How can a small helical protein cover a surface where oily and aromatic side chains lie among acidic groups and exposed backbone? It has to fit the nonpolar parts without stranding polar atoms away from water. That is the problem posed by this mostly helical site on a VapC family toxin, from a type II toxin-antitoxin system of Bacteroidota.

The target sequence: MEQRYLIDTNVIIDNFGNKLTEKGKMLLYSVDVIISAVTKIELLGWMNATEMQLLPLYAFIDIATILPIDDAVIEKTITIRQTKKIALGDAIISATALVHNLTIISRNTSDFKNIDNLMVVNPYED

The starting minibinder, 66 residues long: QYLTEREKKRRIEELLRRAKELNSKIRKQLIIFIAMGVQSSTAEEFERIIEEAEEFVEEFEEERRQ

Here is the predicted structure of the unmutated complex.
């Protein structure tokens, strides 16, 4: 069964900064680009970004599947925040992954650790 | 002599235009190369990375034509 992933913002930024291991880069090359609407906002909501800095970001967004913050995601986000102390953005990303049965690719697995049924992979680890 | 910012932008725009004709996996990898070049700290690093990206896209354009 093919596993699909939701890619966290920091992983994308660090990949552009060439900070991932070779294993992490190979993982990102092999998977479809699926991101939350939160991730699009974080990538493009860059104050003072130059036109040249935005060009590859727009191209990256153009190849991505962007999952919306729809009613299902909203309700799941609410439930998560009622039971766990978690930043709003992380809660929305977690909810999106759960609603769509995706594994999160993130550096900060500890931020997601205590959320039931949530799968997270760290692309910086061997 | 290193390129001006306008010339760097034009070179990146051309790479992105050429990438649209390639399959999505190759296009993704090229976008990552371009993003790395944009984040480079020196003109020498920019030139190295973008030249590599140009060679990369040419390789797959040749394969596609065959």

Every structure and binding effect described here is computed, not measured.

At the start, the binder's first helix lies along target Glu51, Met52, Leu55 and Ala59, while its second spans a patch that includes target Phe16, Tyr29, Pro56, Phe60 and Ile63. Each mutant carries edits to the best binder so far, called the template, and is compared with it.

Would dropping I32V from the panel mean missing a better binder?

Result: No, it is predicted to bind about the same, so the template stays. Binder Val32 rests against target Tyr29 as isoleucine does, although binder Ile31 loses touch with target Ile63. The extra carbon of isoleucine seems dispensable here.

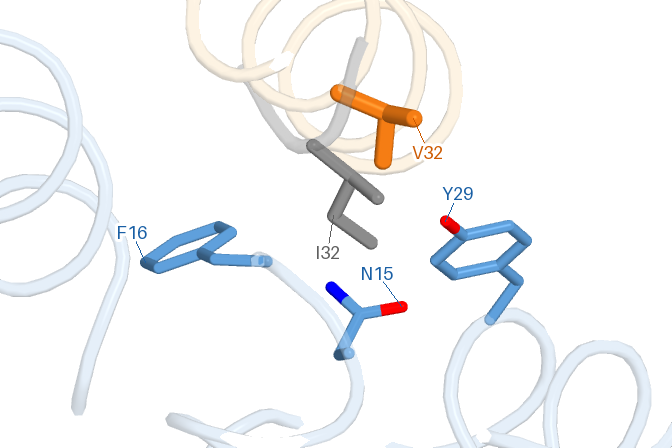
I32V near target Asn15, Phe16 and Tyr29, with the old side chain gray, the new one orange and target residues blue. Each close-up shows one of several predicted models, with close polar atoms joined by dashes; a bond that most other predictions lack is treated as absent in the text.

Which way does affinity move with E5D and K28R?

Result: Downward, in the prediction. Binder residue 5 only grazes target Met52 either way. Like the lysine, binder Arg28 hydrogen-bonds to the backbone of target Leu28, Tyr29 and Val31, but it gives up the packing against Tyr29. Its broad guanidinium group may fit less neatly, though the two edits are not tested apart.

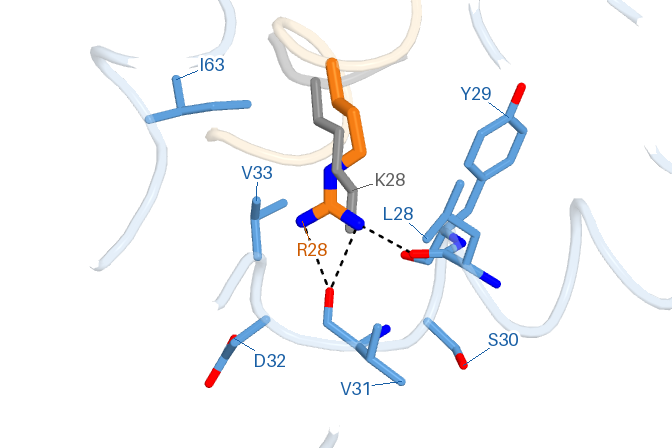
K28R with target residues Leu28 through Val33, and Ile63.

How does the mutant with L16M and Q29V fare against the template?

Result: It is predicted to fare far worse. In the template, binder Leu16 lies against target Leu55 and Ala59, and binder Gln29 just brushes target Tyr29. The mutant cannot be placed reliably, so there are no new contacts to explain the loss.

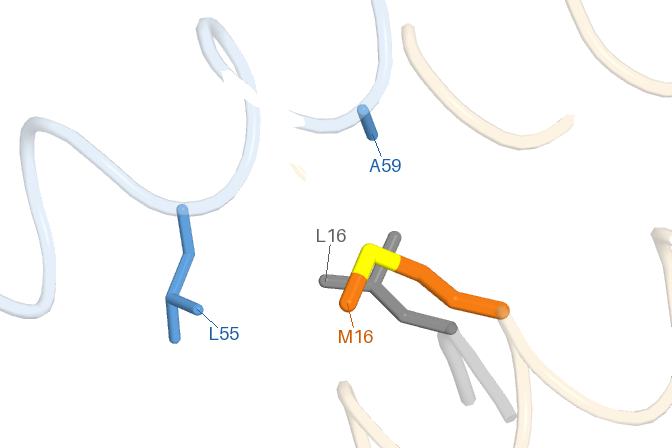
L16M beside target Leu55 and Ala59.

If the budget covers only improved binders, does I31Y with I32L qualify?

Result: It doesn't; modelled binding drops steeply, and no dependable pose emerges. Binder Ile31 normally nestles among target Ala59, Phe60 and Ile63, with binder Ile32 on target Tyr29. A bulky, hydroxyl-tipped ring may not suit that nonpolar cluster, but the leucine could share the blame.

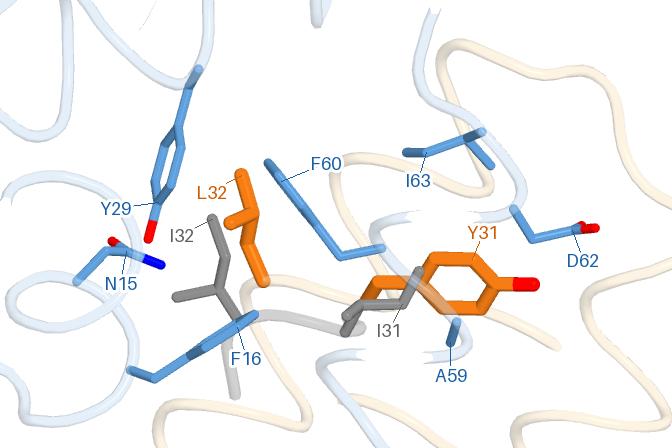
I31Y and I32L among target residues including Tyr29, Ala59, Phe60 and Ile63.

Does binding rise after A35Q and M36V?

Result: No, it is predicted to fall. The template's small Ala35 sits against target Phe16 and Pro56, and its Met36 reaches target Asn18. Glutamine could crowd the first spot and valine fall short of the second, but the mutant's placement is too uncertain to tell.

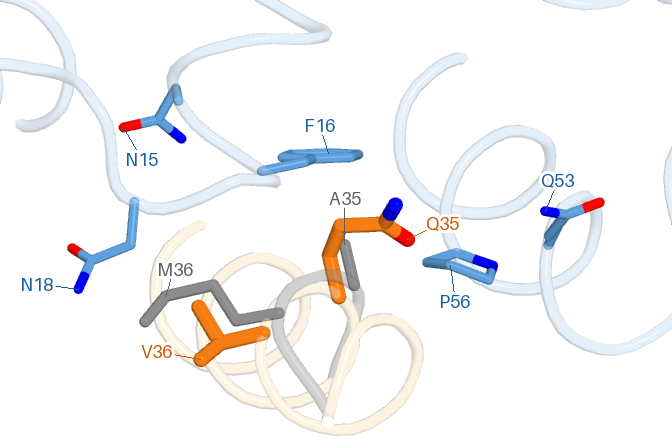
A35Q and M36V near target Phe16, Asn18 and Pro56.

Would N23S and M36H be worth keeping for binding purposes?

Result: Yes, computed binding improves, and this mutant becomes the template. Binder His36 keeps the contact with target Asn18 and adds a hydrogen bond to the backbone of target Asn15. Binder Ile32 now meets target Phe16, whose backbone also bonds to binder Gln39, while binder Lys9 loses its packing with target Glu51 and Leu55. Binder residue 23, in a loop, has no lasting contact either way, so histidine is the likelier contributor, though that is unproven.

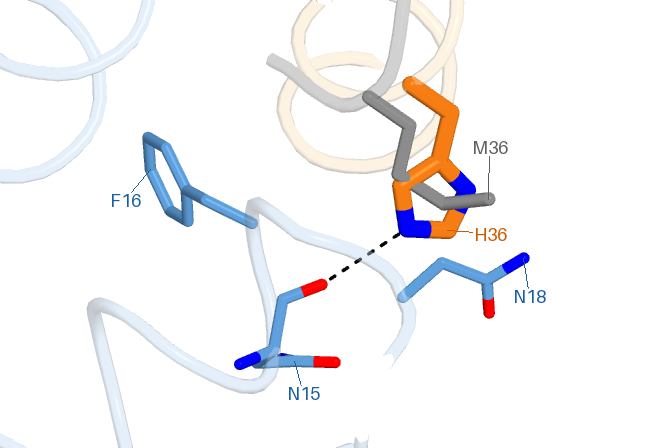
M36H beside target Asn15, Phe16 and Asn18.

Would leaving out L30V mean passing over a better binder?

Result: Yes, it is predicted to bind better, and it joins the template. Neither leucine nor valine at this second-helix position holds a contact with the target. Elsewhere, binder Lys9 regains packing with target Glu51, and binder Ile12 leaves target Leu55. These shifts do not explain the gain.

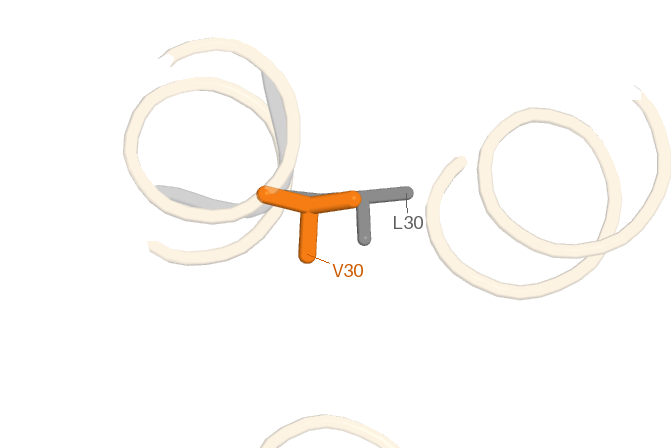
L30V, with no target residue close enough to be drawn.

In which direction do K8Q and R27D take the affinity?

Result: Sharply downward, as modelled. Binder Arg27 forms a salt bridge with target Asp62 and leans on target Ile63; aspartate loses the bridge and scarcely reaches Ile63. Binder Gln8 likewise loses most of lysine's contact with target Met52. A short acid near target Asp62 is plausibly unwelcome, even with binder Lys20 taking over the bridge, but either edit may contribute.

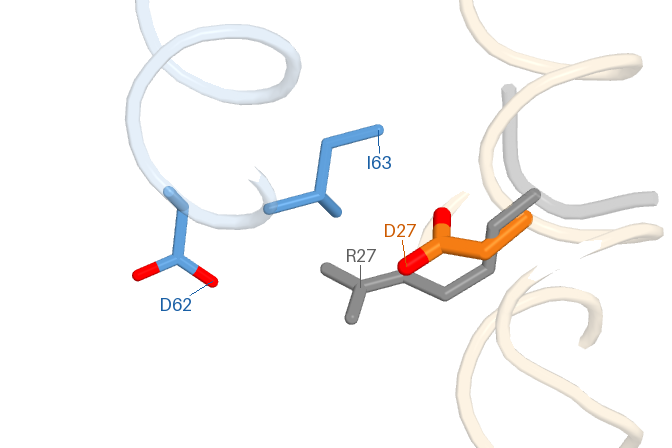
R27D beside target Asp62 and Ile63.

How does K28H with I31F compare with the template?

Result: Its predicted binding is much worse. Binder His28 touches target Tyr29 and Phe60 but lacks lysine's hydrogen bonds to the backbone of target Leu28, Tyr29 and Val31, probably for want of reach. Binder Phe31 trades target Pro56 for Phe16, and binder Arg27 loses its salt bridge. Both the missing bonds and the added bulk could matter.

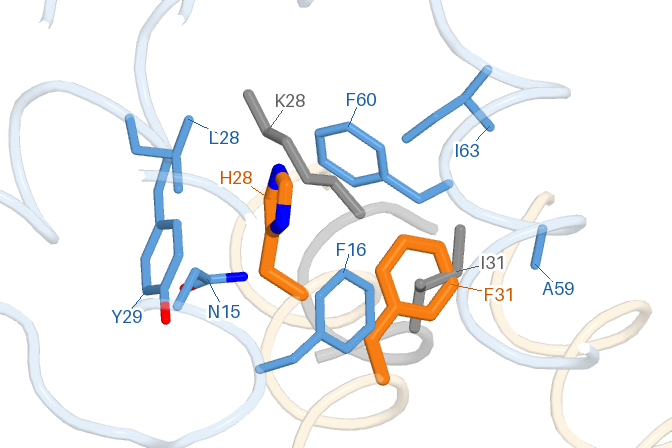
K28H and I31F among target residues including Phe16, Leu28, Tyr29 and Phe60.

With room only for gains in binding, does K9E with S24P earn a place?

Result: It does; computed binding goes up, and both edits enter the template. Binder Glu9 loses lysine's salt bridge to target Glu51 but lies against Glu51 and Met52. Binder Ile12 and Leu16 regain target Leu55, although binder Glu13 comes near the like charge of target Glu51. Binder residue 24 makes no steady contact as serine or proline. Better seating of the first helix may outweigh the poorer charge pairing, but neither edit can be credited alone.

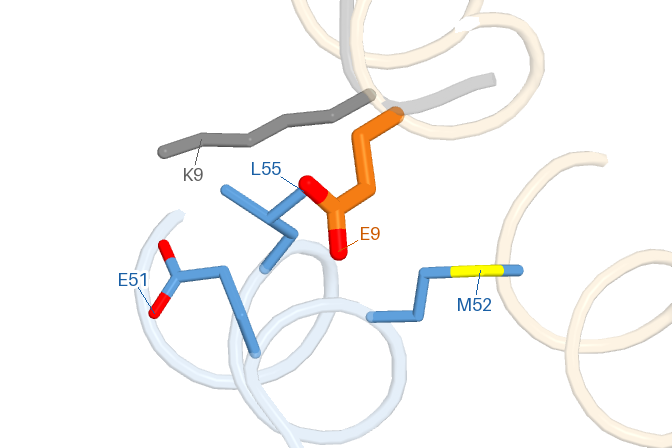
K9E beside target Glu51, Met52 and Leu55.

Is there a rise in binding after E9I and I31M?

Result: No, the prediction is a large fall. Binder Ile9 touches target Glu51 and Leu55, leaving Met52. Binder Met31 keeps target Ala59, Phe60 and Ile63 but loses Pro56, and binder Lys28 loses its bond to the backbone of target Leu28. Flexible methionine may brace this region less well than branched isoleucine, though E9I clouds that reading.

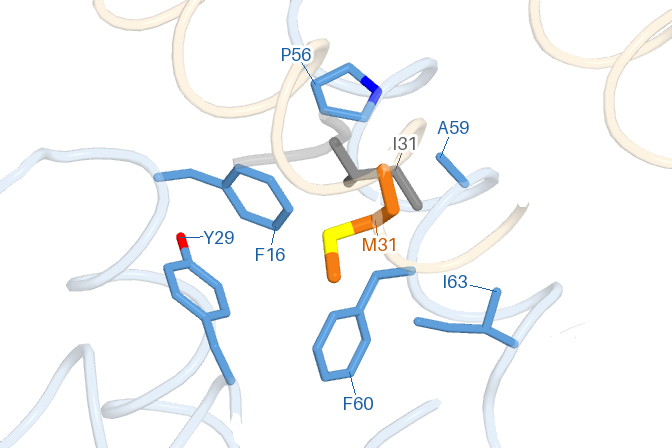
I31M among target residues including Pro56, Ala59, Phe60 and Ile63.

If R27V were adopted, would it be worth keeping?

Result: No, predicted binding declines. Binder Val27 still contacts target Ile63 but cannot pair with target Asp62, which turns to binder Lys20. Binder Glu13 and Leu16 also slip off target Leu55. A short, branched, nonpolar residue seems a poor match for a helical position beside an acid.

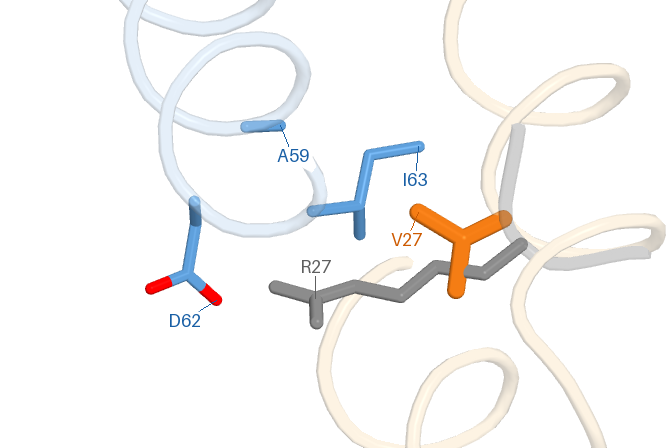
R27V near target Ala59, Asp62 and Ile63.

Would a panel without R27Q miss a better binder?

Result: No, it is expected to bind about equally, and arginine stays. Binder Gln27 keeps target Ile63 without the salt bridge to target Asp62, and binder Leu16 loses target Leu55. The bridge therefore looks dispensable. Set beside valine and aspartate, glutamine suggests that a fairly long, polar, nonacidic side chain is enough.

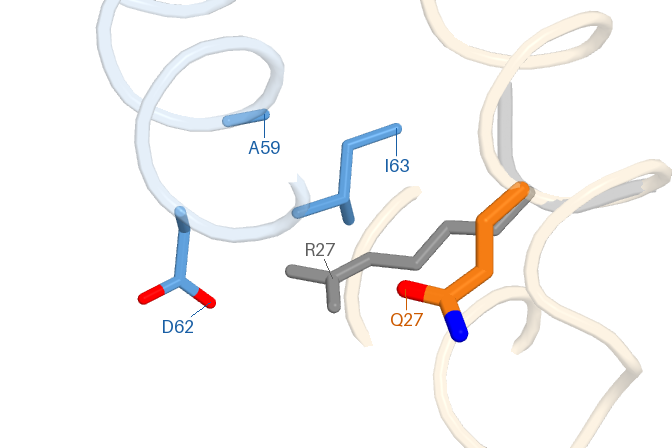
R27Q near target Ala59, Asp62 and Ile63.

Where does affinity go with K25Q and I32T?

Result: Down, by the computation. Binder Gln25 retains little of lysine's contact with target Tyr29. Binder Thr32 leaves target Phe16, instead touching Tyr29 and hydrogen-bonding to target Asn15. The new bond may not repay the lost nonpolar contact, since polar groups must shed water to pair, but the edits' shares are unknown.

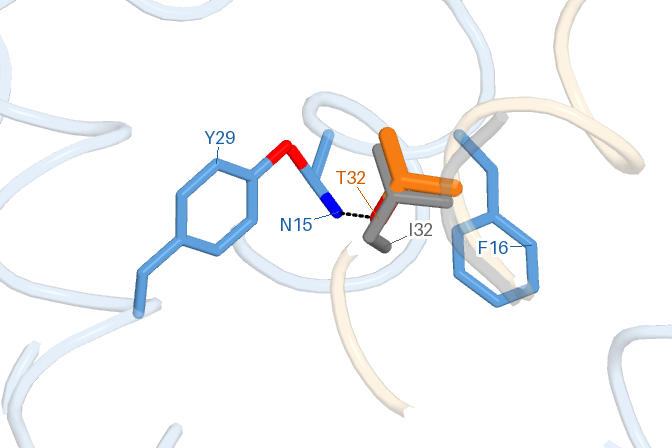
I32T beside target Asn15, Phe16 and Tyr29.

How does the mutant carrying E13R and V38I fare?

Result: About equally in the prediction, so the template is unchanged. Binder Arg13 replaces a like-charge approach to target Glu51 with a salt bridge, but binder Glu9 now sits near that same acid, perhaps cancelling the benefit. Binder Ile38 covers target Met52, Gln53 and Pro56, just as valine does.

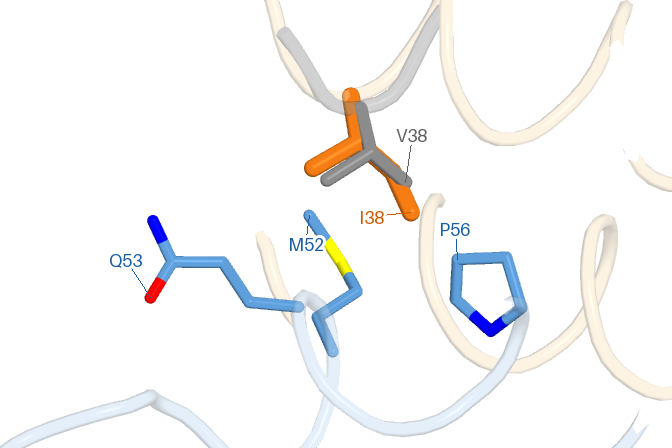
V38I beside target Met52, Gln53 and Pro56.

Does L16F with I31R qualify for a budget reserved for better binders?

Result: It doesn't; predicted binding falls a long way, with no trustworthy pose. The template's Leu16 and Ile31 together cover target Leu55, Pro56, Ala59, Phe60 and Ile63. Burying arginine's charge on that oily surface would probably be costly, and phenylalanine may add crowding.

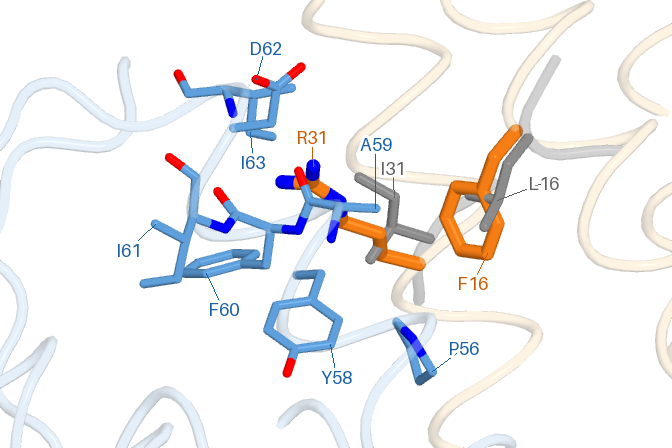
I31R and L16F laid onto the earlier design's pose, with target Pro56 and Tyr58 through Ile63.

The best design overall is the template carrying K9E, N23S, S24P, L30V and M36H. It is predicted to bind far better than the start, with a confidently modelled interface.

Its sequence: QYLTEREKERRIEELLRRAKELSPKIRKQVIIFIAHGVQSSTAEEFERIIEEAEEFVEEFEEERRQ

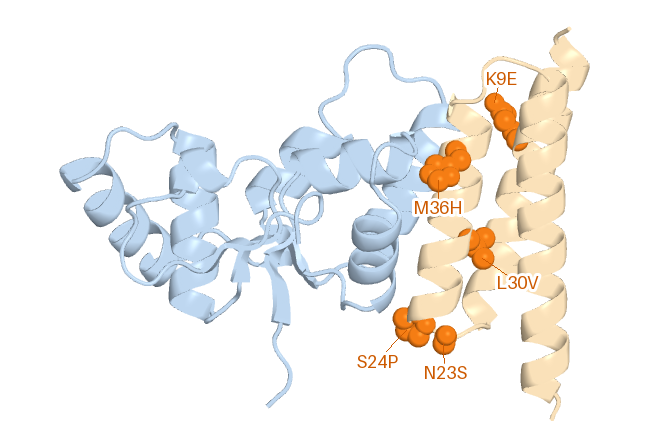
The final complex, target pale blue and binder pale orange, with side chains that differ from the start as orange spheres.

What does this target want from a binder?

The predictions favor compact nonpolar side chains along the second helix: binder Ile31 on target Pro56, Ala59, Phe60 and Ile63, binder Ile32 and Ala35 on target Phe16, and valine or isoleucine at binder position 38. From the first helix, binder Ile12 and Leu16 cover target Leu55. Around this core, they favor side chains that hydrogen-bond to the target's backbone, namely binder Lys28, His36 and Gln39, along with arginine or glutamine at binder position 27. Binder Val30 helps for reasons the contacts leave open, while salt bridges seem to count for less than fit.

The predictions disfavor short side chains at binder position 27. Every mutant replacing binder Leu16, Lys28, Ile31 or Ala35 also loses predicted binding, as does the one with threonine at binder position 32. Each of these carries a second edit, so the warnings are tentative; the most consistent is against aromatic, flexible or charged replacements for binder Ile31.